The target is the terminase from Pseudomonadota.

Target sequence: MKGRKPASENVVPLKPEDGQGANFEARALAKARELRPDELPFDVRAIWDRLAPGLCDPRKNRLNEINAYMFEQLCWTIARHERLRLDVREGGETYESETRNGKQLKSRPEVSQLNETWRQIRALASDFGMTPSAERGLQATGQLGFEFPTDDGFD

Starting minibinder sequence: DDEEIYELAKRLANSPDPDLRNGASVFLKMFNAAREVGDEEEEEDLVEMFERFLRRWRRRRRRRQ

Computed backbone of the complex, before any changes:
């Protein structure tokens, strides 16, 4: 009867560690959870949980009570940006406008909205010391919550 | 209802409380930008987020008193 692993995770190991890296990481995670607003939508909460611990490192203290609301705005905007990215990927950047004698391709308003949310993300991320390379990581890897835990991989 | 929240944010941007002041100012900037490009879903997200922020701020204030 093997497979009972929850009990091993209930051990209270935080005090015995002398390793500075593990201690800082645990404190950063605890701070990120303390600052996290209650009742966030699932996608916003996922983004917060992925990004906040790195900003709560006690040595840097980039995310704290003073700026937590601004960071929440960043998370909401990332969530909106990701919905727009999916929408544009599915529907394209243009639509056909009907005219009497022809088709005309026009830019979908979602393209402008996608670009504006990206500008907002960059501006907000700058306030938290997130560099252009950190911003690039948000777009390129999907590790930072751009992957919704949806059933897109269902089947 | 969005207009009520917008007018409240304008007042709170002058609040002596730095959390309210900063939060309201960022909300206003982002809400205006979303409105400029017609992103109504972003506007709704921003309003909901601001309302949640105010609720959390009130709870923290009560615990500190």
């Amino acid at each position: 009867m093997k497979g009972r692993k929850p009990a091993s995770e209930n051990v209270v190991p935080l005090k015995p560690e002398d390793g500075q890296g593990a201690n800082f990481e645990a404190r950063a995670l605890a701070k990120a959870r303390e600052l996290r607003p209650d009742e966030l939508p699932f996608d916003v909460r996922a983004i917060w949980d992925r990004l906040a611990p790195g900003l709560c490192d006690p040595r840097k203290n980039r995310l704290n009570e003073i700026n937590a609301y601004m960071f929440e705005q960043l998370c909401w905007t990332i969530a909106r940006h990701e919905r727009l990215r999916l929408d544009v990927r599915e529907g394209g950047e243009t639509y056909e406008s009907e005219t009497r004698n022809g088709k005309q391709l026009k830019s979908r308003p979602e393209v402008s909205q996608l670009n504006e949310t990206w500008r907002q993300i960059r501006a907000l991320a700058s306030d938290f010391g997130m560099t252009p390379s950190a911003e690039r990581g948000l777009q390129a890897t999907g590790q930072l919550g751009f992957e919704f835990p949806t059933d897109d991989g269902f089947d | 209802d969005d207009e009520e929240i917008y007018e409240l944010a304008k007042r709170l941007a002058n609040s002596p409380d730095p959390d309210l002041r900063n939060g309201a100012s960022v909300f206003l900037k982002m809400f205006n930008a979303a409105r400029e490009v017609g992103d109504e879903e972003e506007e709704e997200d921003l309003v909901e987020m601001f309302e949640r922020f105010l609720r959390r701020w009130r709870r923290r204030r009560r615990r500190r008193q």

Every structure described here is a computed model of target and binder, and every outcome is a prediction drawn from such models rather than a measurement.

## Candidate 1: positions 22, 33 and 52

Once the starting binder is edited from N to L at position 22, A to S at position 33 and R to M at position 52, its predicted interaction with the target is greatly strengthened. On helix 2, L22 grazes target M70 where asparagine has no lasting contact, and S33 stays against target E116 while adding hydrogen bonds to E116 and Q120. On helix 3, M52 gives up arginine's salt bridge and hydrogen bond to target E39 and nestles among E39, L40 and W76, a largely nonpolar setting that plausibly suits methionine. No single edit can take the credit. All three carry forward into the parent, the best design so far.

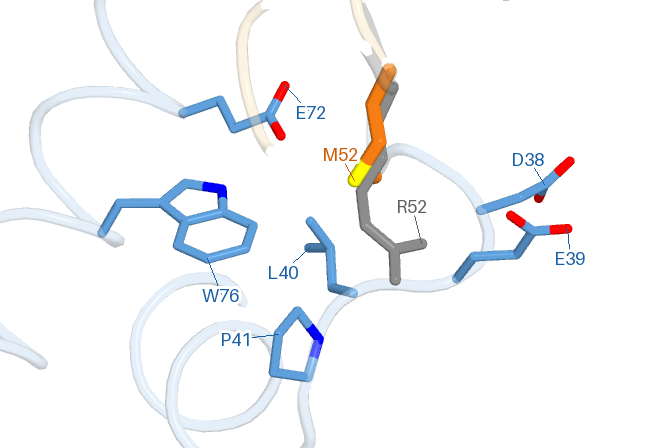
R to M at binder position 52, with the old side chain in gray, the new one in orange and target residues, including E39, L40 and W76, in blue. Each close-up shows one of several predicted models, with close polar atoms joined by dashes; a bond that most other predictions lack is treated as absent in the text.

## Candidate 2: position 37

V to Q at position 37, modelled on the target: probably a large impairment. The parent's V37, on helix 2, rests against target S112, Q113 and E116. Glutamine keeps the backbone hydrogen bond to Q113 and the contact with E116, but exchanges the remaining packing for a hydrogen bond to S112. A compact, snug side chain appears to be worth more here than an added polar bond. The parent stays.

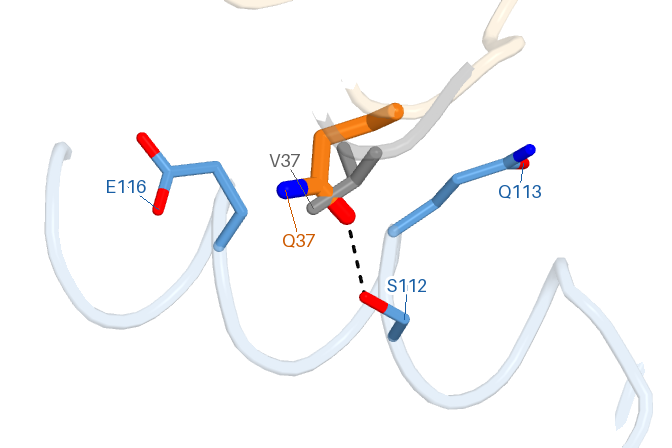
V to Q at binder position 37, beside target S112, Q113 and E116.

## Candidate 3: position 23

It seems that G to M at position 23, when placed in the parent, is highly unfavorable to predicted binding. G23, on helix 2, only brushes target Y69, and with methionine the binder cannot be placed reliably. So long a side chain may exceed the available room. The edit is dropped.

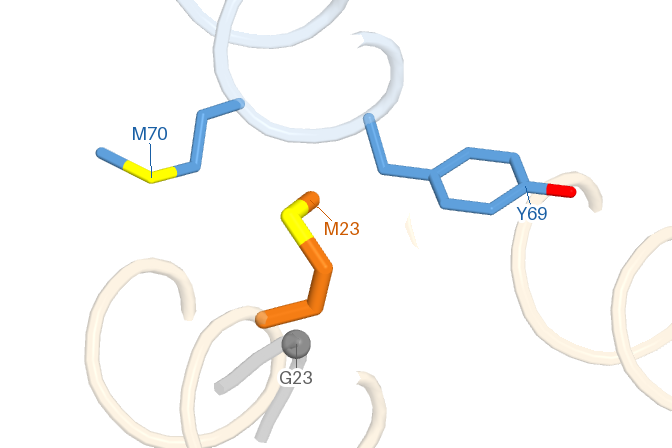
G to M at binder position 23, near target Y69 and M70.

## Candidate 4: positions 29, 30 and 37

Three edits are assessed together: K to Q at position 29, M to A at position 30 and V to Q at position 37. Predicted verdict: a heavy loss. In the parent's helix 2, K29 has no regular partner, M30 lies against target Q73, Q120 and L124, and V37 fits beside target Q113. No dependable complex emerges for the candidate. Alanine would remove most of methionine's packing surface, but the edit at 37 is already damaging alone, so the cost of the other two is unknown. None is kept.

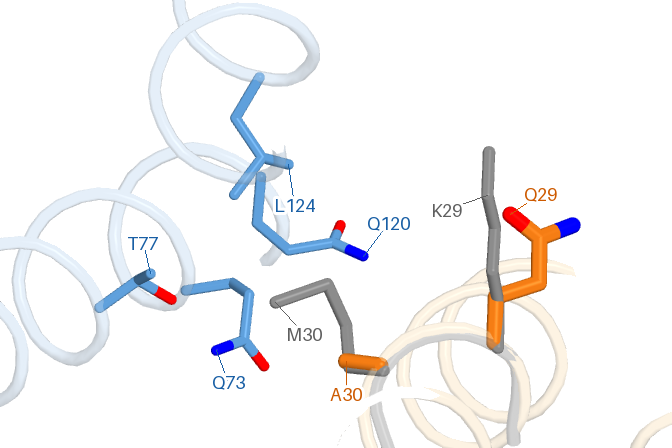
M to A at binder position 30 and K to Q at position 29, overlaid on the parent's pose with target Q73, Q120 and L124.

## Candidate 5: position 46

In the model, L to Q at position 46 renders the binder much stickier toward the target. L46, on helix 3, hardly reaches target Q73, whereas glutamine forms a hydrogen bond with it. An amide can both donate and accept hydrogen bonds, so the gain likely comes from giving a partner to a polar group otherwise flanked by the binder's nonpolar V26, M30 and M49. This candidate becomes the parent.

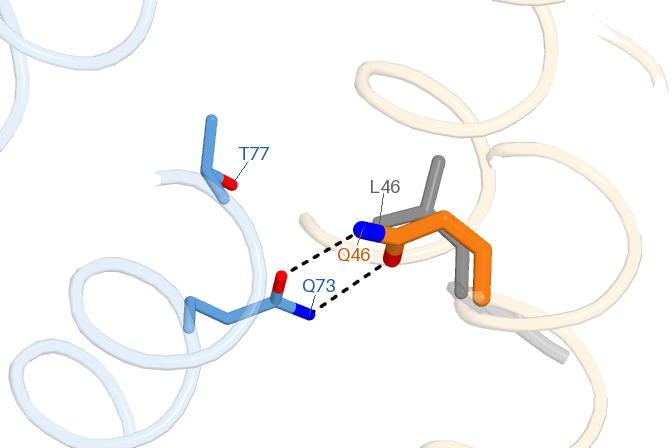
L to Q at binder position 46, with target Q73 and T77.

## Candidate 6: position 23

Once G is changed to R at position 23, the predicted interaction is severely undermined. Arginine lies against target Y69, which glycine only skims, but binder F53 loses its own contact with that ring. Binder S33 also loses its hydrogen bond to target E116, and binder V37 parts from target S112. As with methionine, length may be the difficulty, with one contact gained at the expense of the wider fit. The parent is unchanged.

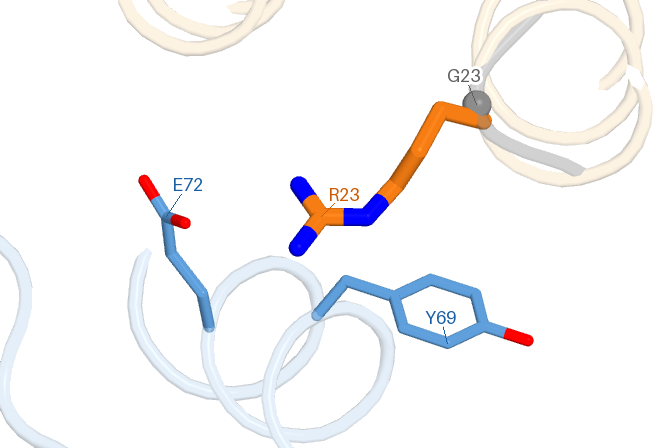
G to R at binder position 23, beside target Y69 and E72.

## Candidate 7: position 19

D to E at position 19, modelled on the target: a probable wash. D19, on helix 2, has no persistent contact, while the longer glutamate reaches target I66. Binder P18 and L22 also meet I66, and L22 touches target N67. Against this, binder V26 leaves target Y69, and binder V37 loses its contact with target S112 and its backbone hydrogen bond to Q113. The gains and losses seem to cancel, and the edit is not retained.

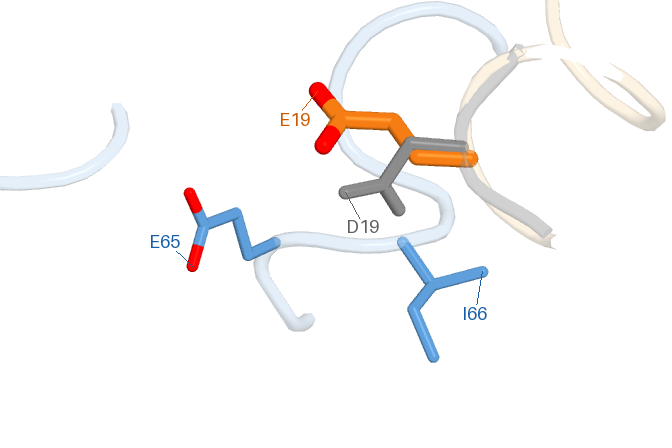
D to E at binder position 19, with the parent overlaid on the new pose near target E65 and I66.

## Candidate 8: position 23

Placed in the parent, G to A at position 23 seems favorable to predicted binding. Alanine's methyl group turns a glancing touch on target Y69 into real packing, and binder L22 joins it on the ring, although binder S33 loses its hydrogen bond to target E116 and binder V37 its contact with target S112. The site apparently has room for a methyl group but not for methionine or arginine. Alanine also favors a helix more than glycine does, which may help. This candidate is the new parent.

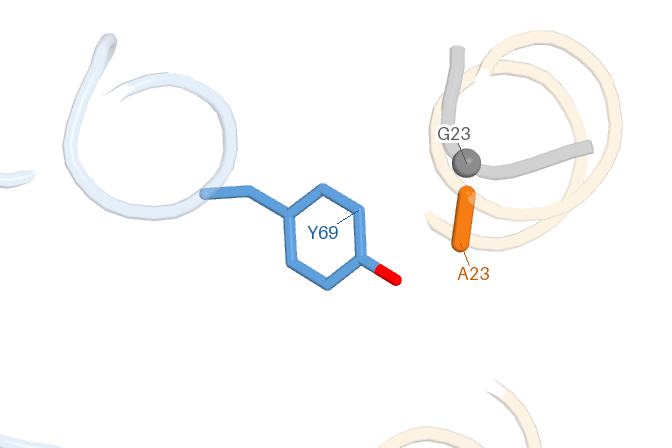
G to A at binder position 23, next to target Y69.

## Candidate 9: position 41

For E to Q at position 41, the computed verdict is a large loss. The parent's E41, on helix 3, lies along target R80 and forms salt bridges with R80 and R83. Glutamine has nearly the same shape but no charge, and it leaves the binder's placement uncertain. The negative charge is therefore probably what this arginine pair requires. E41 stays.

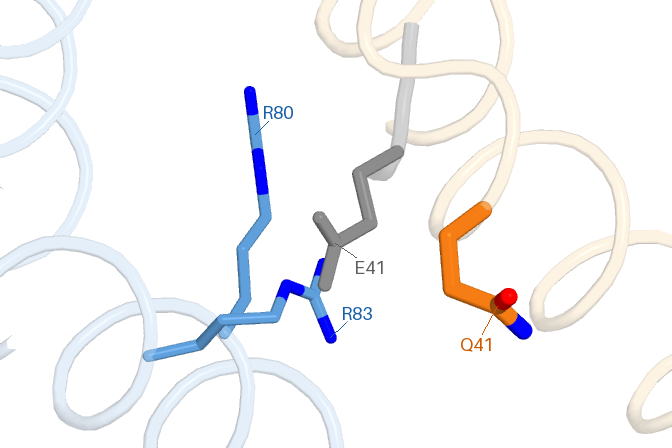
E to Q at binder position 41, with target R80 and R83.

## Candidate 10: position 42

As modelled, E to L at position 42 leaves the binder about as sticky toward the target as before. In the parent, this helix 3 glutamate leans on target R80 without a salt bridge, and leucine does the same. Unlike its neighbor at 41, the position seems to contribute mainly through the carbon portion of its side chain. The parent is retained.

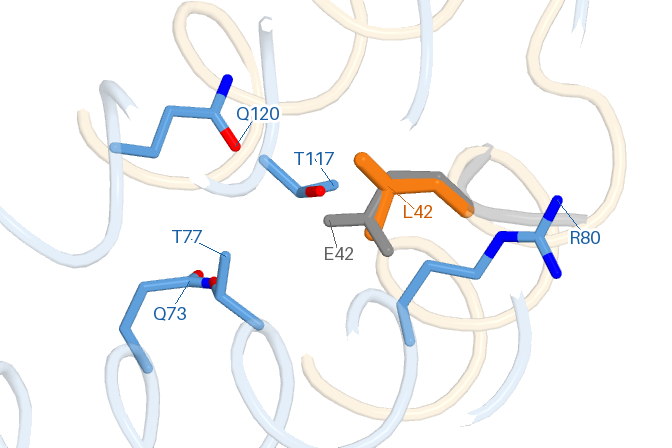
E to L at binder position 42, among target Q73, T77, R80, T117 and Q120.

## Candidate 11: position 49

Once M is changed to I at position 49, the predicted interaction is weakened. From helix 3, M49 spans target Y69, E72, Q73 and W76, whereas isoleucine reaches only the aromatic residues. Binder M52 also loses target L40 and W76, and binder L22 slips from target Y69 to M70. Contacts regained by binder S33 and V37 do not make up the difference. Methionine's flexible, unbranched chain probably fills this space better, and it is kept.

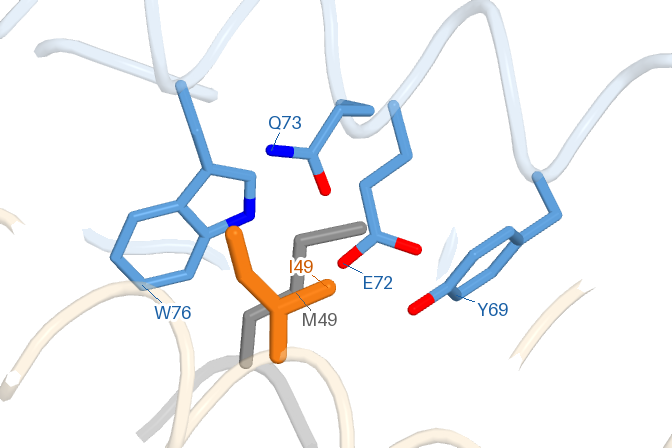
M to I at binder position 49, with target Y69, E72, Q73 and W76.

## Candidate 12: position 39

D to Y at position 39, modelled on the target: probably a severe impairment. D39 sits in the loop between helices 2 and 3, forming a salt bridge with target R80 and touching Q113. Tyrosine yields no trustworthy arrangement of the complex. Lost charge, added bulk or both could be responsible, and the edit is discarded.

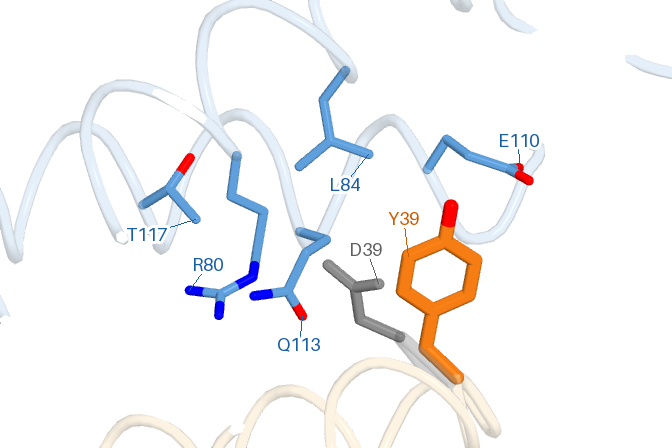
D to Y at binder position 39, near target R80, L84 and Q113.

## Candidate 13: position 48

It appears that E to Y at position 48 is strongly unfavorable to predicted binding. The parent's E48, on helix 3, rests on target W76, and tyrosine keeps that contact while adding target P41. Binder S33 and V37 gain contacts too, but binder M52, one helical turn from the edit, loses target E39, L40 and W76. The ring may be crowding methionine out of a more valuable site. The parent stands.

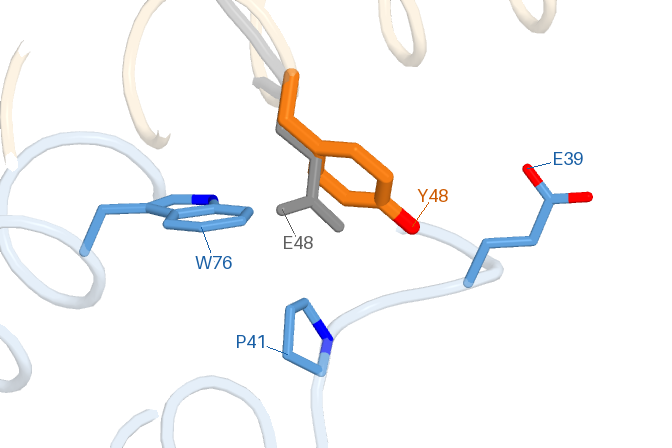
E to Y at binder position 48, beside target E39, P41 and W76.

## Candidate 14: positions 42, 50 and 56

This candidate combines E to Y at position 42, F to E at position 50 and R to N at position 56. Predicted verdict: a large loss. Along the parent's helix 3, E42 leans on target R80, F50 grazes target Y69, and R56 forms a salt bridge with target E72. The candidate has no well-defined placement. Bulk at 42, a charge replacing the nonpolar ring at 50 and the missing charge at 56 are all possible causes that cannot be separated here. None carries forward.

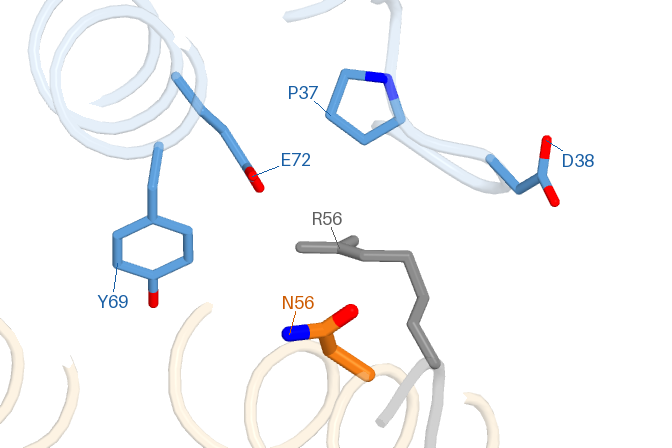
R to N at binder position 56, overlaid on the parent's pose with target P37, D38, Y69 and E72.

## Candidate 15: position 56

In the prediction, R to V at position 56 makes the binder far less sticky toward the target. Short, neutral valine cannot replace arginine's salt bridge to target E72, and the modelled complex becomes unreliable. This suggests that a long, positive side chain matters here, and that its removal could have been enough to harm the preceding candidate. R56 remains.

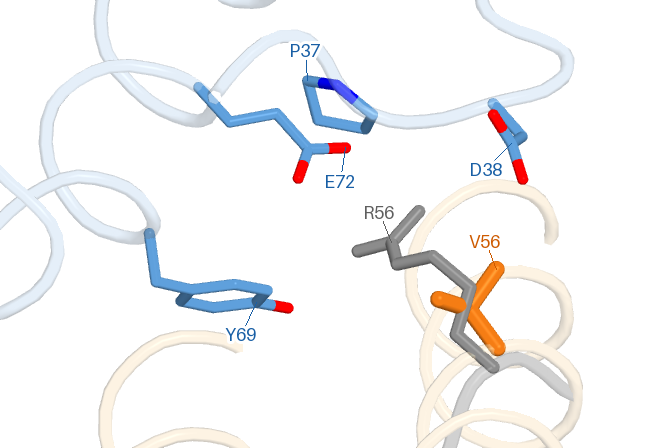
R to V at binder position 56, overlaid on the parent's pose with target P37, D38, Y69 and E72.

## Candidate 16: position 39

Once D is changed to L at position 39, the expected interaction is badly undermined. Leucine cannot form the loop's salt bridge with target R80, and no convincing placement results. Since leucine is much closer to aspartate in size than tyrosine is, the missing carboxylate is the likelier common cause, though aspartate may also help shape the loop. The parent keeps D39.

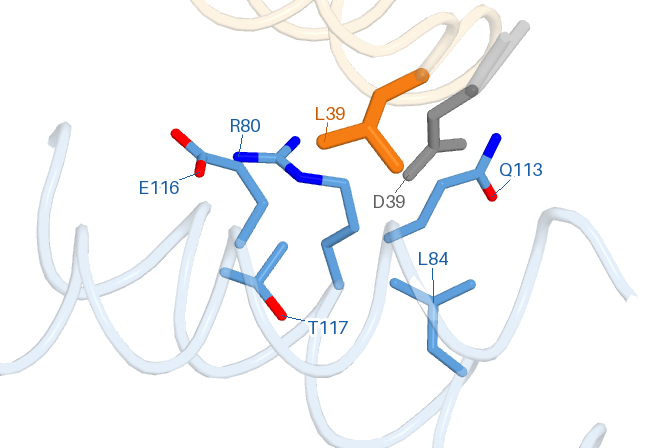
D to L at binder position 39, near target R80, L84 and Q113.

## Candidate 17: positions 41, 48 and 52

E to D at position 41, E to R at position 48 and M to R at position 52, modelled on the target: probably a major impairment. The binder shifts, with D41 out of touch with target R80 and R83, and R48 away from target W76. R52 leaves methionine's site to touch target P37 and form a salt bridge with E72. Elsewhere, binder E42 gains a salt bridge with target R80, while binder L22 and V26 come off target Y69. Shorter reach at 41 and new positive charges may each contribute, but their shares are unresolved. The parent stays.

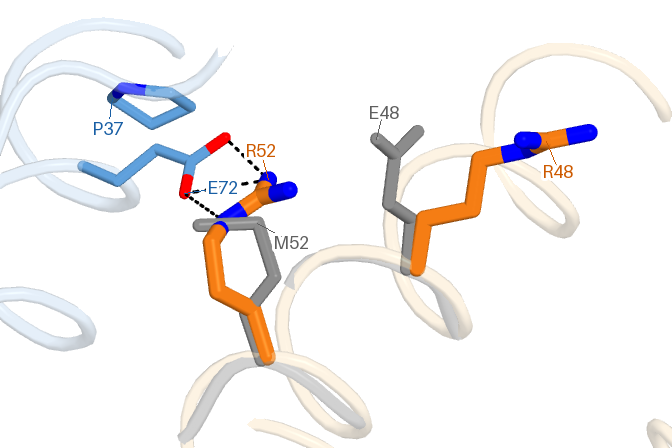
M to R at binder position 52 and E to R at position 48, with the parent overlaid on the new pose near target P37 and E72.

## What the target favors

The best design overall is candidate 8, predicted to bind far better than the start and modelled with a confident interface. It carries N to L at position 22, G to A at 23, A to S at 33, L to Q at 46 and R to M at 52.

Final sequence: DDEEIYELAKRLANSPDPDLRLAASVFLKMFNSAREVGDEEEEEDQVEMFEMFLRRWRRRRRRRQ

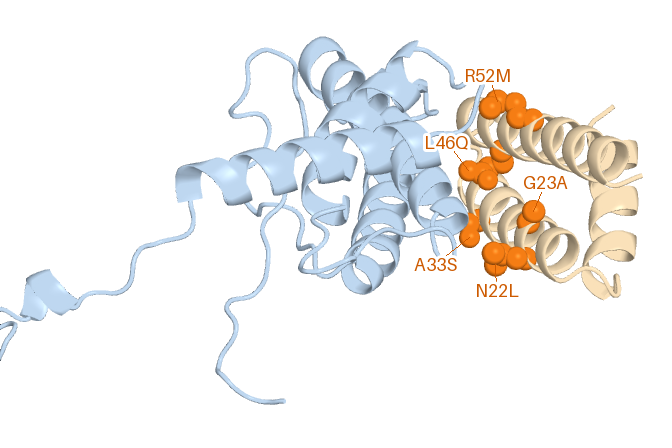
The whole final complex, with the target in pale blue, the binder in pale orange and the side chains that differ from the start as orange spheres.

The predictions favor matched charges at both ends of the interface. Acidic binder residues D39, E41 and D45 meet the target's R80 and R83 patch, while binder R56 pairs with target E72. Binder R55 and R59 add salt bridges to target E39 and D38 respectively, though these, like D45, are untested by edits.

Between the charges, the predictions favor closely sized nonpolar side chains on the binder: alanine at 23 against target Y69, valine at 37 against Q113, and flexible methionines at 49 and 52 around W76. Binder V26 and M30 extend this surface, and glutamine at 46 supplies a polar partner for target Q73. The case for the methionines at 30 and 52 rests on contacts and combined edits. Glutamate at 19 and leucine at 42 make little predicted difference.

The predictions disfavor removing the charge at binder positions 39, 41 or 56, and likewise long side chains at 23, glutamine at 37, isoleucine at 49 and tyrosine at 48. A new contact is expected to be a poor bargain when it dislodges the binder's packing around target Y69 or W76.